# Fitting a nanobody to archease

This site on archease, a protein from Archaea, posed a mixed chemical problem. Greasy side chains lay among acidic and basic ones, so a binder had to cover the former while leaving the latter with water or a polar partner. All structures and binding effects described here came from computation, not experiment.

Target sequence: MDYIYLDHTADAMFEAYGKTMEEAFSNSAKAMFNILVDIKKVKKEHKIVFSLSASTHEKLLFDFLSELLFYLDTEFLLFSKFEIKITKGLKLECVAFGDKAINYETKGDVKAMTYNEMSISKSKEGIKIRAVVDI

Starting nanobody sequence: EVQLVESGGGLVQPGGSLRLSCAASGRTVSSYHMGWFRQAPGQEREFVALIAARGDSTDYSDSAKGRFTISRDNAKNTVYLQMNSLKPEDTGVYFCAARERYLSRDYYWGQGTQVTVSS

Predicted structure:
């Protein structure tokens, strides 16, 4: 046998924008969940509350998105709305709203967050987040 | 690689009960979301129930909700499906399944156990 083809996981890259860091984080979470399901259809019947802290905005974003994937996997929830507060010392508080995943037809999977090509930049237009998830 | 062996199927009258077992080997059941699917002749395999790898979160199909209960015994490396109030439409081959993530479409399957509900 001269060669074989191996399964290859394609990554997904998104850019998310906000006037504040909180808005940009929220839109990053929406971008990630829209890979999994049509997020516009996900009702806000359940909520999860959590807090995190980190040493950099990039680590905070990584931990934030990873925490949401953890709740998907342990609580079987898909999220469509995020109320986020980021305070001094890079402390993040989130109320995430969504619904039981069984109620929806899903269109993909996100295996994990990555640091690959992650960037958070500021301009006069606001905050831009670029991130890559392993799908 | 996890291997799954179902048992406990059989013939039962409508309204009766059965308890299916799924014995796992090679890996622990706590590494997987564990579930049950069923297939009637000429039909696609359909979801019945799922229990989370971590915690006790469960999902049930509309037809199973209120009648069937999935449970896990990590010490015995076994998953169960308690089926009550059985109906003829529950007839089929019941497959145990394992997957690593909730939305993964990659399953490890058992070989199935026949459940027949008839008078």
């Amino acid at each position: 046998m001269d060669y074989i083809y191996l399964d290859h996981t394609a990554d997904a890259m998104f850019e998310a924008y906000g006037k504040t860091m909180e808005e940009a984080f929220s839109n990053s979470a929406k971008a990630m969940f829209n890979i999994l399901v049509d997020i516009k259809k996900v009702k806000k019947e359940h909520k999860i509350v959590f807090s995190l802290s980190a040493s950099t905005h990039e680590k905070l974003l990584f931990d934030f998105l990873s925490e949401l994937l953890f709740y998907l996997d342990t609580e079987f929830l898909l999220f469509s709305k995020f109320e986020i507060k980021i305070t001094k010392g890079l402390k993040l508080e989130c109320v995430a709203f969504g619904d039981k995943a069984i109620n929806y037809e899903t269109k993909g999977d996100v295996k994990a967050m990555t640091y690959n090509e992650m960037s958070i930049s500021k301009s006069k237009e606001g905050i831009k987040i670029r991130a890559v998830v392993d799908i | 690689e996890v291997q799954l062996v179902e048992s406990g199927g059989g013939l039962v009258q409508p309204g009766g009960s059965l308890r299916l077992s799924c014995a796992a080997s090679g890996r622990t059941v706590s590494s997987y979301h564990m579930g049950w699917f069923r297939q009637a002749p000429g039909q696609e395999r359909e979801f019945v129930a799922l229990i989370a790898a971590r915690g006790d979160s469960t999902d049930y199909s509309d037809s199973a909700k209120g009648r069937f209960t999935i449970s896990r015994d990590n010490a015995k490396n076994t998953v169960y499906l308690q089926m009550n109030s059985l109906k003829p439409e529950d007839t089929g081959v019941y497959f145990c399944a394992a997957r690593e993530r909730y939305l993964s479409r990659d399953y490890y399957w058992g070989q199935g156990t026949q459940v027949t509900v008839s008078s």

Residues are numbered sequentially along each chain, not by an antibody scheme.

In the starting model, the binder's L50, A52, S57 and D59 in CDR2 and Y102 in CDR3 surrounded the target's F76. The target's D73 formed hydrogen bonds with the binder's H33 and Y102 backbone, and a salt bridge with R54. The binder's R101 paired with target D109, its L103 nestled against target L36 and L72, and its framework F47 met target I102.

Each variant was made from the working design, the best one up to that point, and compared with it. All mutations were in the binder.

## 1. R54L, R101L and Y102V

The binder received R54L in CDR2, with R101L and Y102V in CDR3. The predicted outcome for binding was a steep decline.

The arginines had formed salt bridges with target D73 and D109, which leucine cannot do, and valine is much smaller than the ring that had touched target F76 and A101. The variant could not be placed reliably on the target, and no single mutation could be blamed. The starting sequence remained the working design.

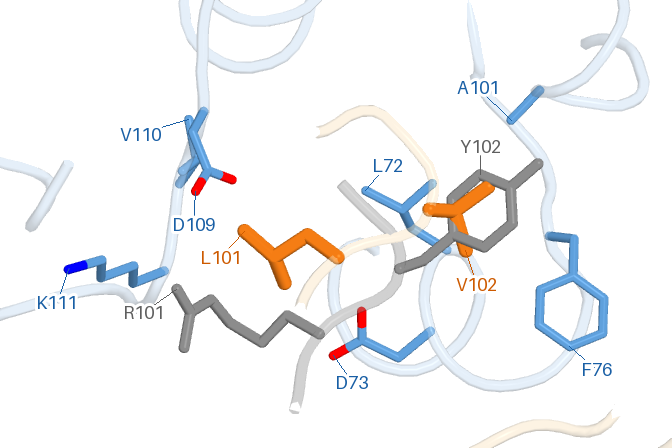
Y102V and R101L near target D73, F76 and D109, with old side chains gray, new ones orange and target residues blue. Each close-up shows one of several predicted models, with close polar atoms joined by dashes; the text follows the consensus of the predictions, so the two can differ.

## 2. A52Y, D59M and S104R

Consider A52Y and D59M in CDR2, with S104R in CDR3. Together they were predicted to hurt binding badly.

A52 and D59 had both rested against target F76, while S104 only grazed target D109. A tyrosine may not have fitted in alanine's space, but the model offered no trustworthy arrangement in which to check.

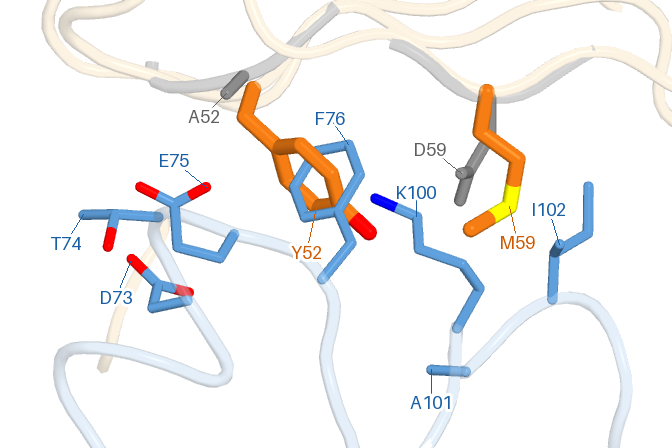
D59M and A52Y, laid onto the earlier design's pose, near target F76, K100 and I102.

## 3. G55S

Applied to the working design, G55S in CDR2 strongly disfavored predicted binding.

The glycine had no lasting contact with the target. Serine hydrogen-bonded to the backbone of target T74, and the binder's D59 gained a salt bridge with target K100. These gains did not explain the decline. Perhaps the loop needed a backbone shape that glycine adopts more easily.

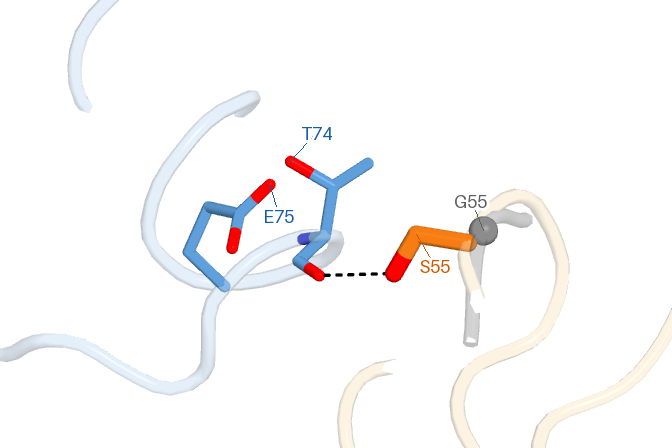
G55S beside target T74 and E75.

## 4. D56S, S57A and R99V

So, the variant with D56S and S57A in CDR2 and R99V in CDR3, versus the working design: the variant was predicted to bind tighter.

D56 had made no regular contact, whereas S56 hydrogen-bonded to target E75, plausibly an easier neighbor for serine than for another acid. A57 gave up serine's bond to the target T74 backbone and lay against target E75 and F76. Position 99 had no lasting contact with either side chain.

Elsewhere, H33 added a bond to the target D73 backbone and contact with F76, and the binder's T58 backbone bonded to target K100. R101 was no longer close to the like charge of target K111, though L103 lost touch with target D109. The credit could not be divided, and all three mutations entered the working design.

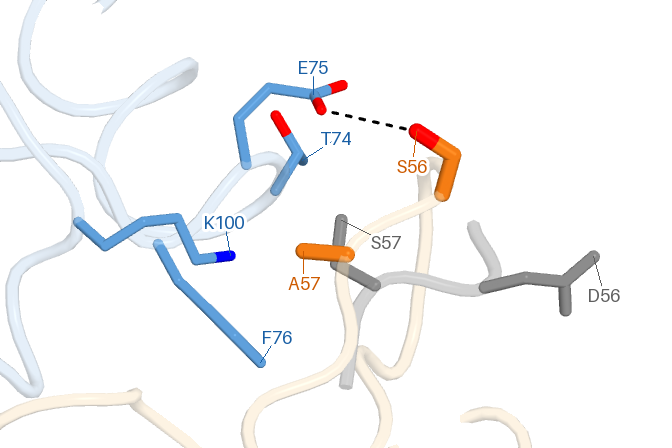
S57A and D56S beside target T74, E75, F76 and K100.

## 5. A57S

One change was made to the binder: A57S, restoring the CDR2 serine. The computed outcome was a decline in binding.

Serine hydrogen-bonded to target E75 but lost alanine's close fit against E75 and F76, and the T58 backbone bond to target K100 disappeared. This reversal isolated position 57 and suggested that, in this setting, a snug methyl group was worth more than a hydroxyl. Alanine stayed.

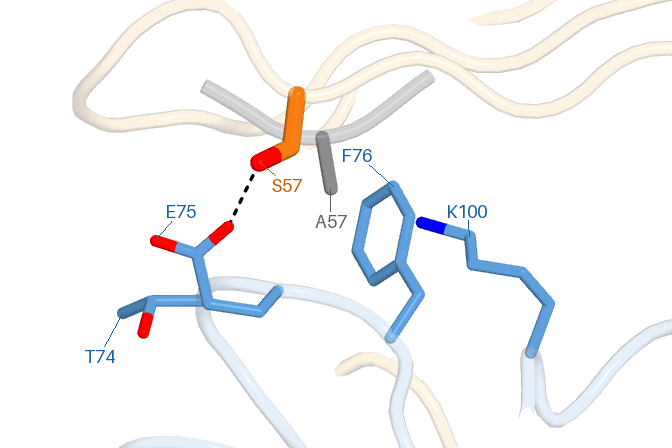
A57S beside target E75, F76 and K100.

## 6. H33F

Now take H33F in CDR1. It was predicted to hurt binding severely.

Histidine had bonded to both the side chain and backbone of target D73 while touching F76. Phenylalanine keeps a flat ring but has no nitrogens for hydrogen bonding. No dependable complex emerged, suggesting that this position needed histidine's polar atoms, its compact size, or both.

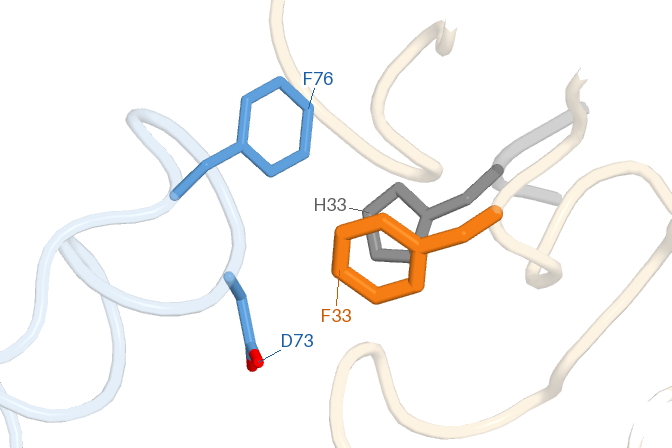
H33F beside target D73 and F76.

## 7. H33Y, V99T and Y102F

Applied together, H33Y in CDR1 and V99T and Y102F in CDR3 heavily disfavored modelled binding.

Tyrosine can donate a hydrogen bond, but from much farther out than histidine, so it may have overshot target D73. Y102F removed the hydroxyl from a ring touching target D73, F76 and A101, and V99 had no regular target contact. The binder's placement became uncertain, and the effects could not be separated.

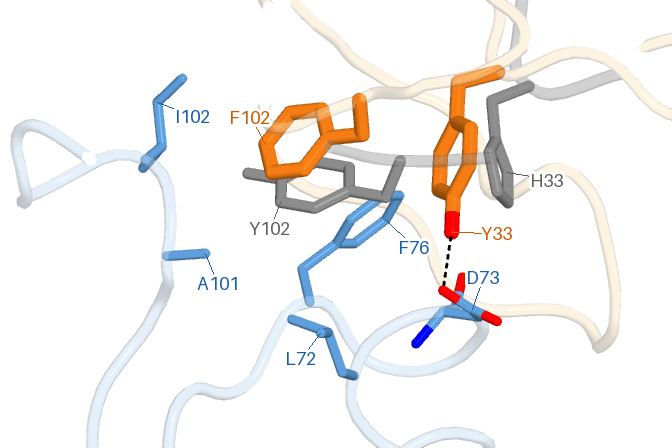
Y102F and H33Y near target D73, F76 and A101.

## 8. R101N

So, R101N in CDR3 versus the working design: the variant was expected to bind far more weakly.

Arginine had formed a salt bridge with target D109, bonded to the backbone of V110 and lain along K111. Asparagine is short and neutral, and with it the model found no convincing complex. Reach and positive charge probably both mattered.

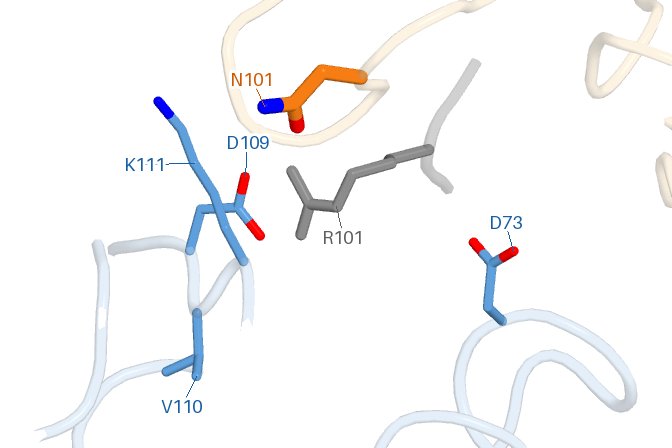
R101N, laid onto the earlier design's pose, near target D109, V110 and K111.

## 9. D59Y

The next change was D59Y in CDR2. The predicted result was a large drop in binding.

Aspartate had touched target F76 and I102 and, in the working design, formed a salt bridge with K100. Tyrosine touched all of them and bonded to the F76 backbone, but the salt bridge was gone, as was the binder's T58 backbone bond to K100. Extra bulk apparently could not repay those polar losses.

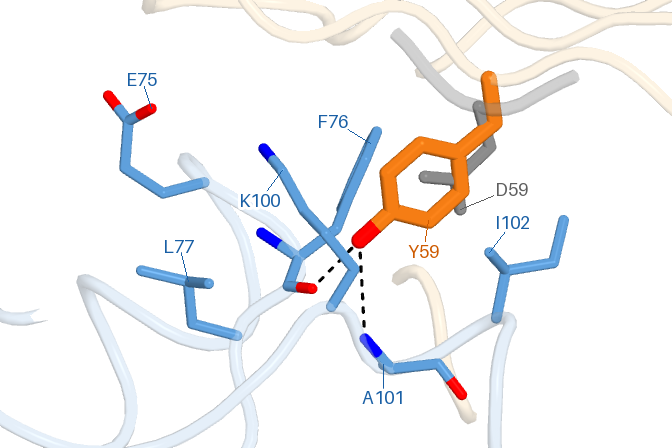
D59Y beside target F76, K100 and I102.

## 10. L50T, I51H and Y102L

Consider L50T and I51H in CDR2, with Y102L in CDR3. They were predicted to weaken binding greatly.

T50 still met target F76, and position 51 only brushed it before and after. L102 kept F76 but lost the tyrosine's contacts with target D73 and A101, including the backbone hydrogen bond. R54 gained contact with target F70, yet H33 lost its bond to the D73 backbone, T58 its bond to K100, and L103 its contact with L72. The interface seemed to have loosened broadly, with no single culprit identifiable.

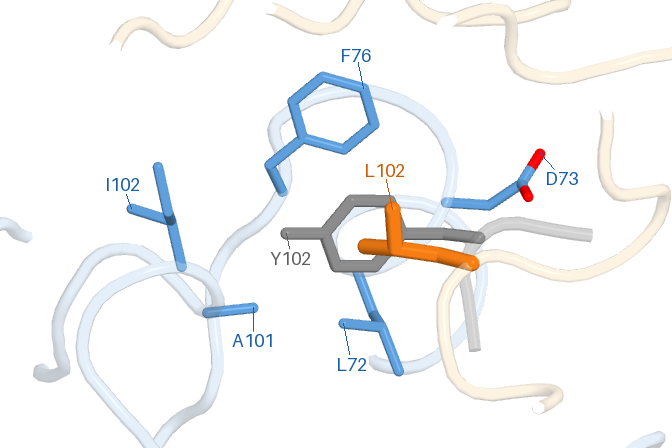
Y102L near target D73, F76 and A101.

## 11. E100N

Introduced into the working design, E100N in CDR3 sharply disfavored predicted binding.

The glutamate had only skimmed target D73, so removing its charge might have seemed harmless. Yet the variant had no well-defined position on the target. The contacts did not explain this, though E100 may have helped shape its own loop.

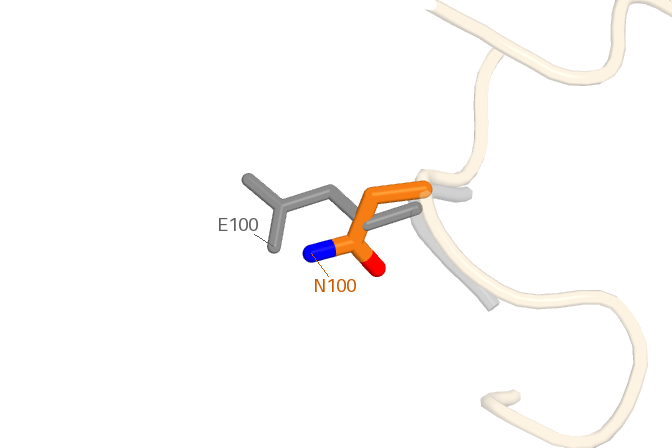
E100N, with no target residue close enough to be drawn.

## 12. H33Y, A57S and Y102F

So, the variant with H33Y, A57S and Y102F, spanning all three CDRs, versus the working design: its computed binding was far weaker.

All three original residues had touched target F76, and H33 and Y102 also held D73. No reliable complex was obtained. A57S alone had cost less, suggesting that the aromatic swaps added to the damage.

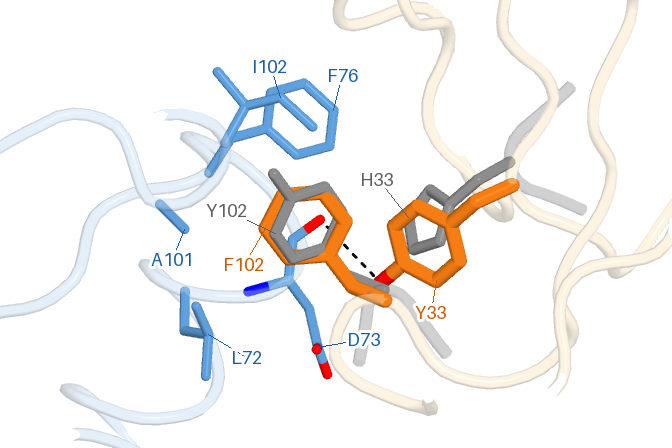
Y102F and H33Y beside target L72, D73 and F76.

## 13. R54F, R101P and R105Y

Three arginines were replaced: R54F in CDR2, and R101P and R105Y in CDR3. The predicted outcome was a major decline in binding.

R54 by now only brushed target D73 and T74, but R105 hydrogen-bonded to target T106, and R101 held D109 and V110. The variant could not be positioned with confidence. Proline lacks arginine's charge and reach, so this agreed with R101N, although the other mutations may have contributed.

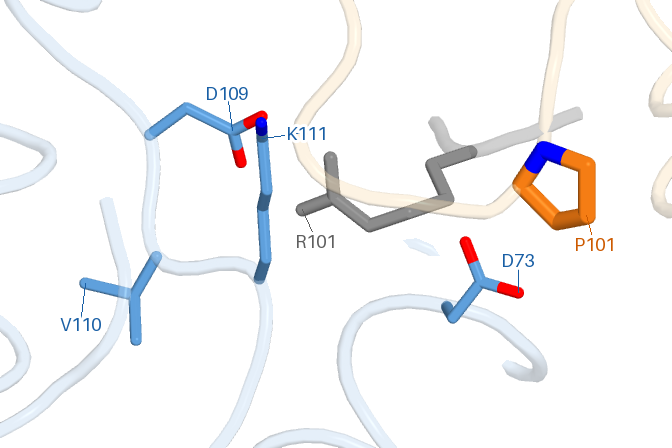
R101P, laid onto the earlier design's pose, near target D109, V110 and K111.

## 14. R54S, Y102I and L103R

Next came R54S in CDR2, with Y102I and L103R in CDR3. They were predicted to hurt binding greatly.

R54 had made only glancing contact. Y102I removed the ring beside target F76, and L103R put a charge where leucine had met target L36, L72 and T106. A charge among leucines is usually costly, but with no credible complex and several mutations, that remained a guess.

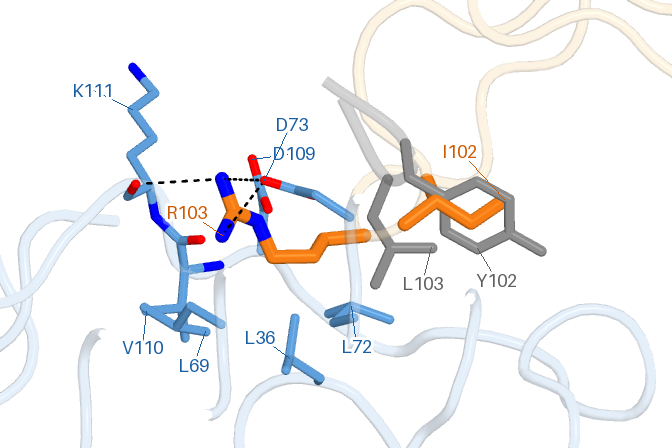
L103R and Y102I near target L36, L72 and D73.

## 15. L50N

Applied on its own, L50N in CDR2 strongly disfavored modelled binding.

Asparagine still touched target F76, but offered a polar amide where leucine had offered hydrocarbon. The binder's H33 also lost its bond to the target D73 backbone, as in the variant containing L50T. Leucine may therefore have both covered F76 and helped position the histidine.

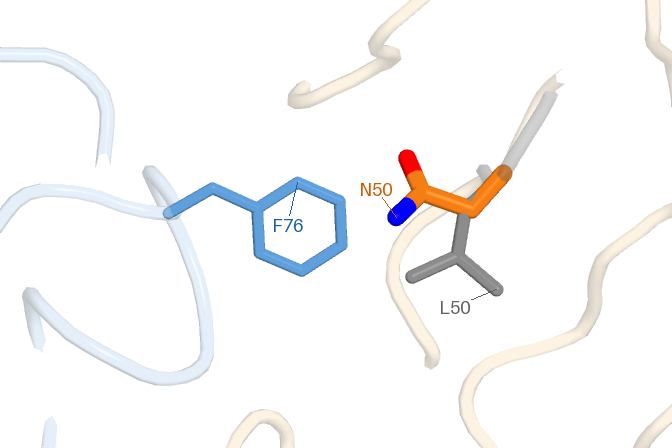
L50N beside target F76.

## 16. H33Y, V99S and Y102F

So, H33Y in CDR1 with V99S and Y102F in CDR3, versus the working design: the variant was predicted to bind much more weakly.

V99 had no steady partner on the target, whereas H33 and Y102 both engaged D73 and F76. Again the binding arrangement was unresolved. Because H33Y and Y102F always appeared together, the value of the Y102 hydroxyl itself remained unknown.

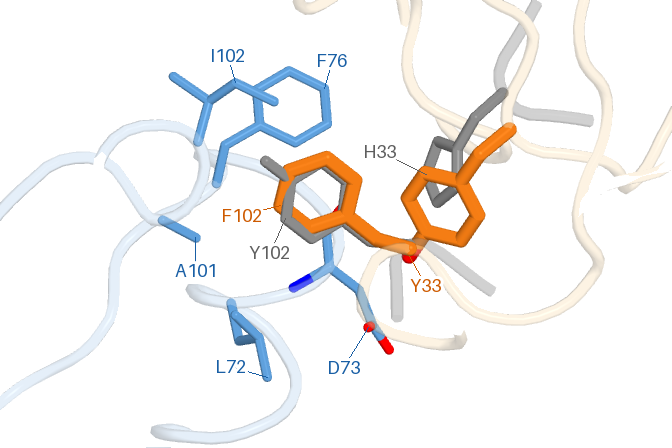
Y102F and H33Y near target D73, F76 and I102.

## 17. V29F

A single change was made in CDR1: V29F. The predicted outcome for binding was an improvement.

Neither valine nor phenylalanine made lasting contact with the target. Elsewhere, S56 gained a bond to the target T74 backbone, and L103 lost contact with target T106. These shifts did not clearly explain the gain, though the ring may have steadied CDR1 against the nanobody's core. F29 joined the working design.

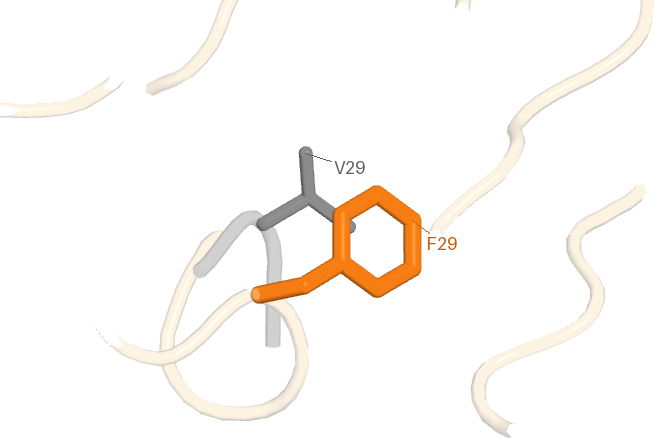
V29F, with no target residue near enough to be drawn.

## 18. S56R, T58F and R105H

Consider S56R and T58F in CDR2, with R105H in CDR3. They were predicted to damage binding heavily.

R56 lost serine's bond to the target T74 backbone and found no replacement. F58 only grazed target F76 and K100, without the earlier backbone bond to K100. H105 lost arginine's light touch on target T106, and R101 lost its bond to the target V110 backbone. The bulkier CDR2 residues may have unseated the loop, but none was tested alone.

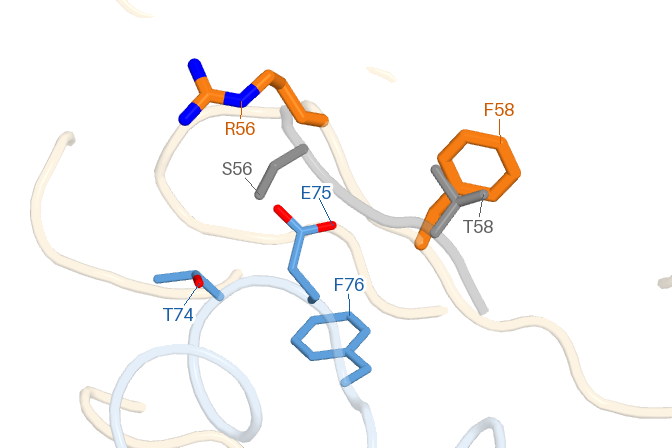
T58F and S56R near target T74, E75 and F76.

## What this target wants from a binder

The best design overall was variant 17, carrying V29F, D56S, S57A and R99V. It was predicted to bind far better than the starting nanobody, and its interface was modelled with confidence.

Final sequence: EVQLVESGGGLVQPGGSLRLSCAASGRTFSSYHMGWFRQAPGQEREFVALIAARGSATDYSDSAKGRFTISRDNAKNTVYLQMNSLKPEDTGVYFCAAVERYLSRDYYWGQGTQVTVSS

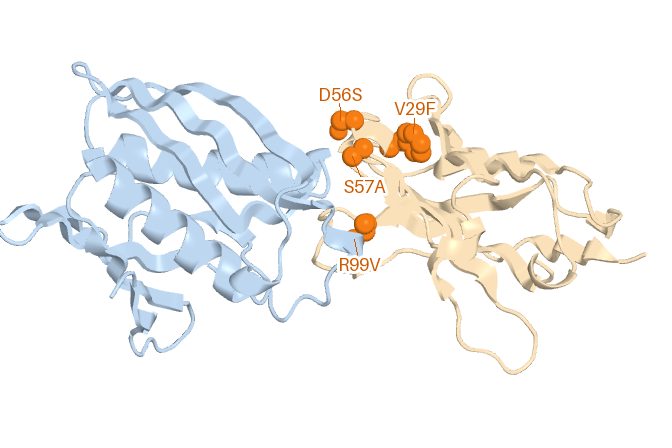
The final complex, with the target pale blue, the binder pale orange and side chains that differ from the start as orange spheres.

The predictions favored a close-fitting collar around target F76: leucine at binder position 50, alanine at 57, aspartate at 59 and the H33 ring. A52 and Y102 completed it, though neither was varied alone. Target D73 was best served by histidine at 33 and the backbone of Y102, and target D109 and V110 by a long, positive arginine at 101.

Hydrophobic L103 covered target L36 and L72, while F47 met target I102. Along CDR2, small polar S56 and the T58 backbone supplied bonds to target T74 and K100. Away from close contact, the predictions favored F29, G55 and E100, possibly for loop shape.

They argued against larger rings at binder positions 33 and 59, polar replacements at 50 and 57, and a short, neutral side chain at 101. They also warned against judging a mutation by a new hydrogen bond alone, since G55S, A57S and D59Y each made one and each lowered predicted binding.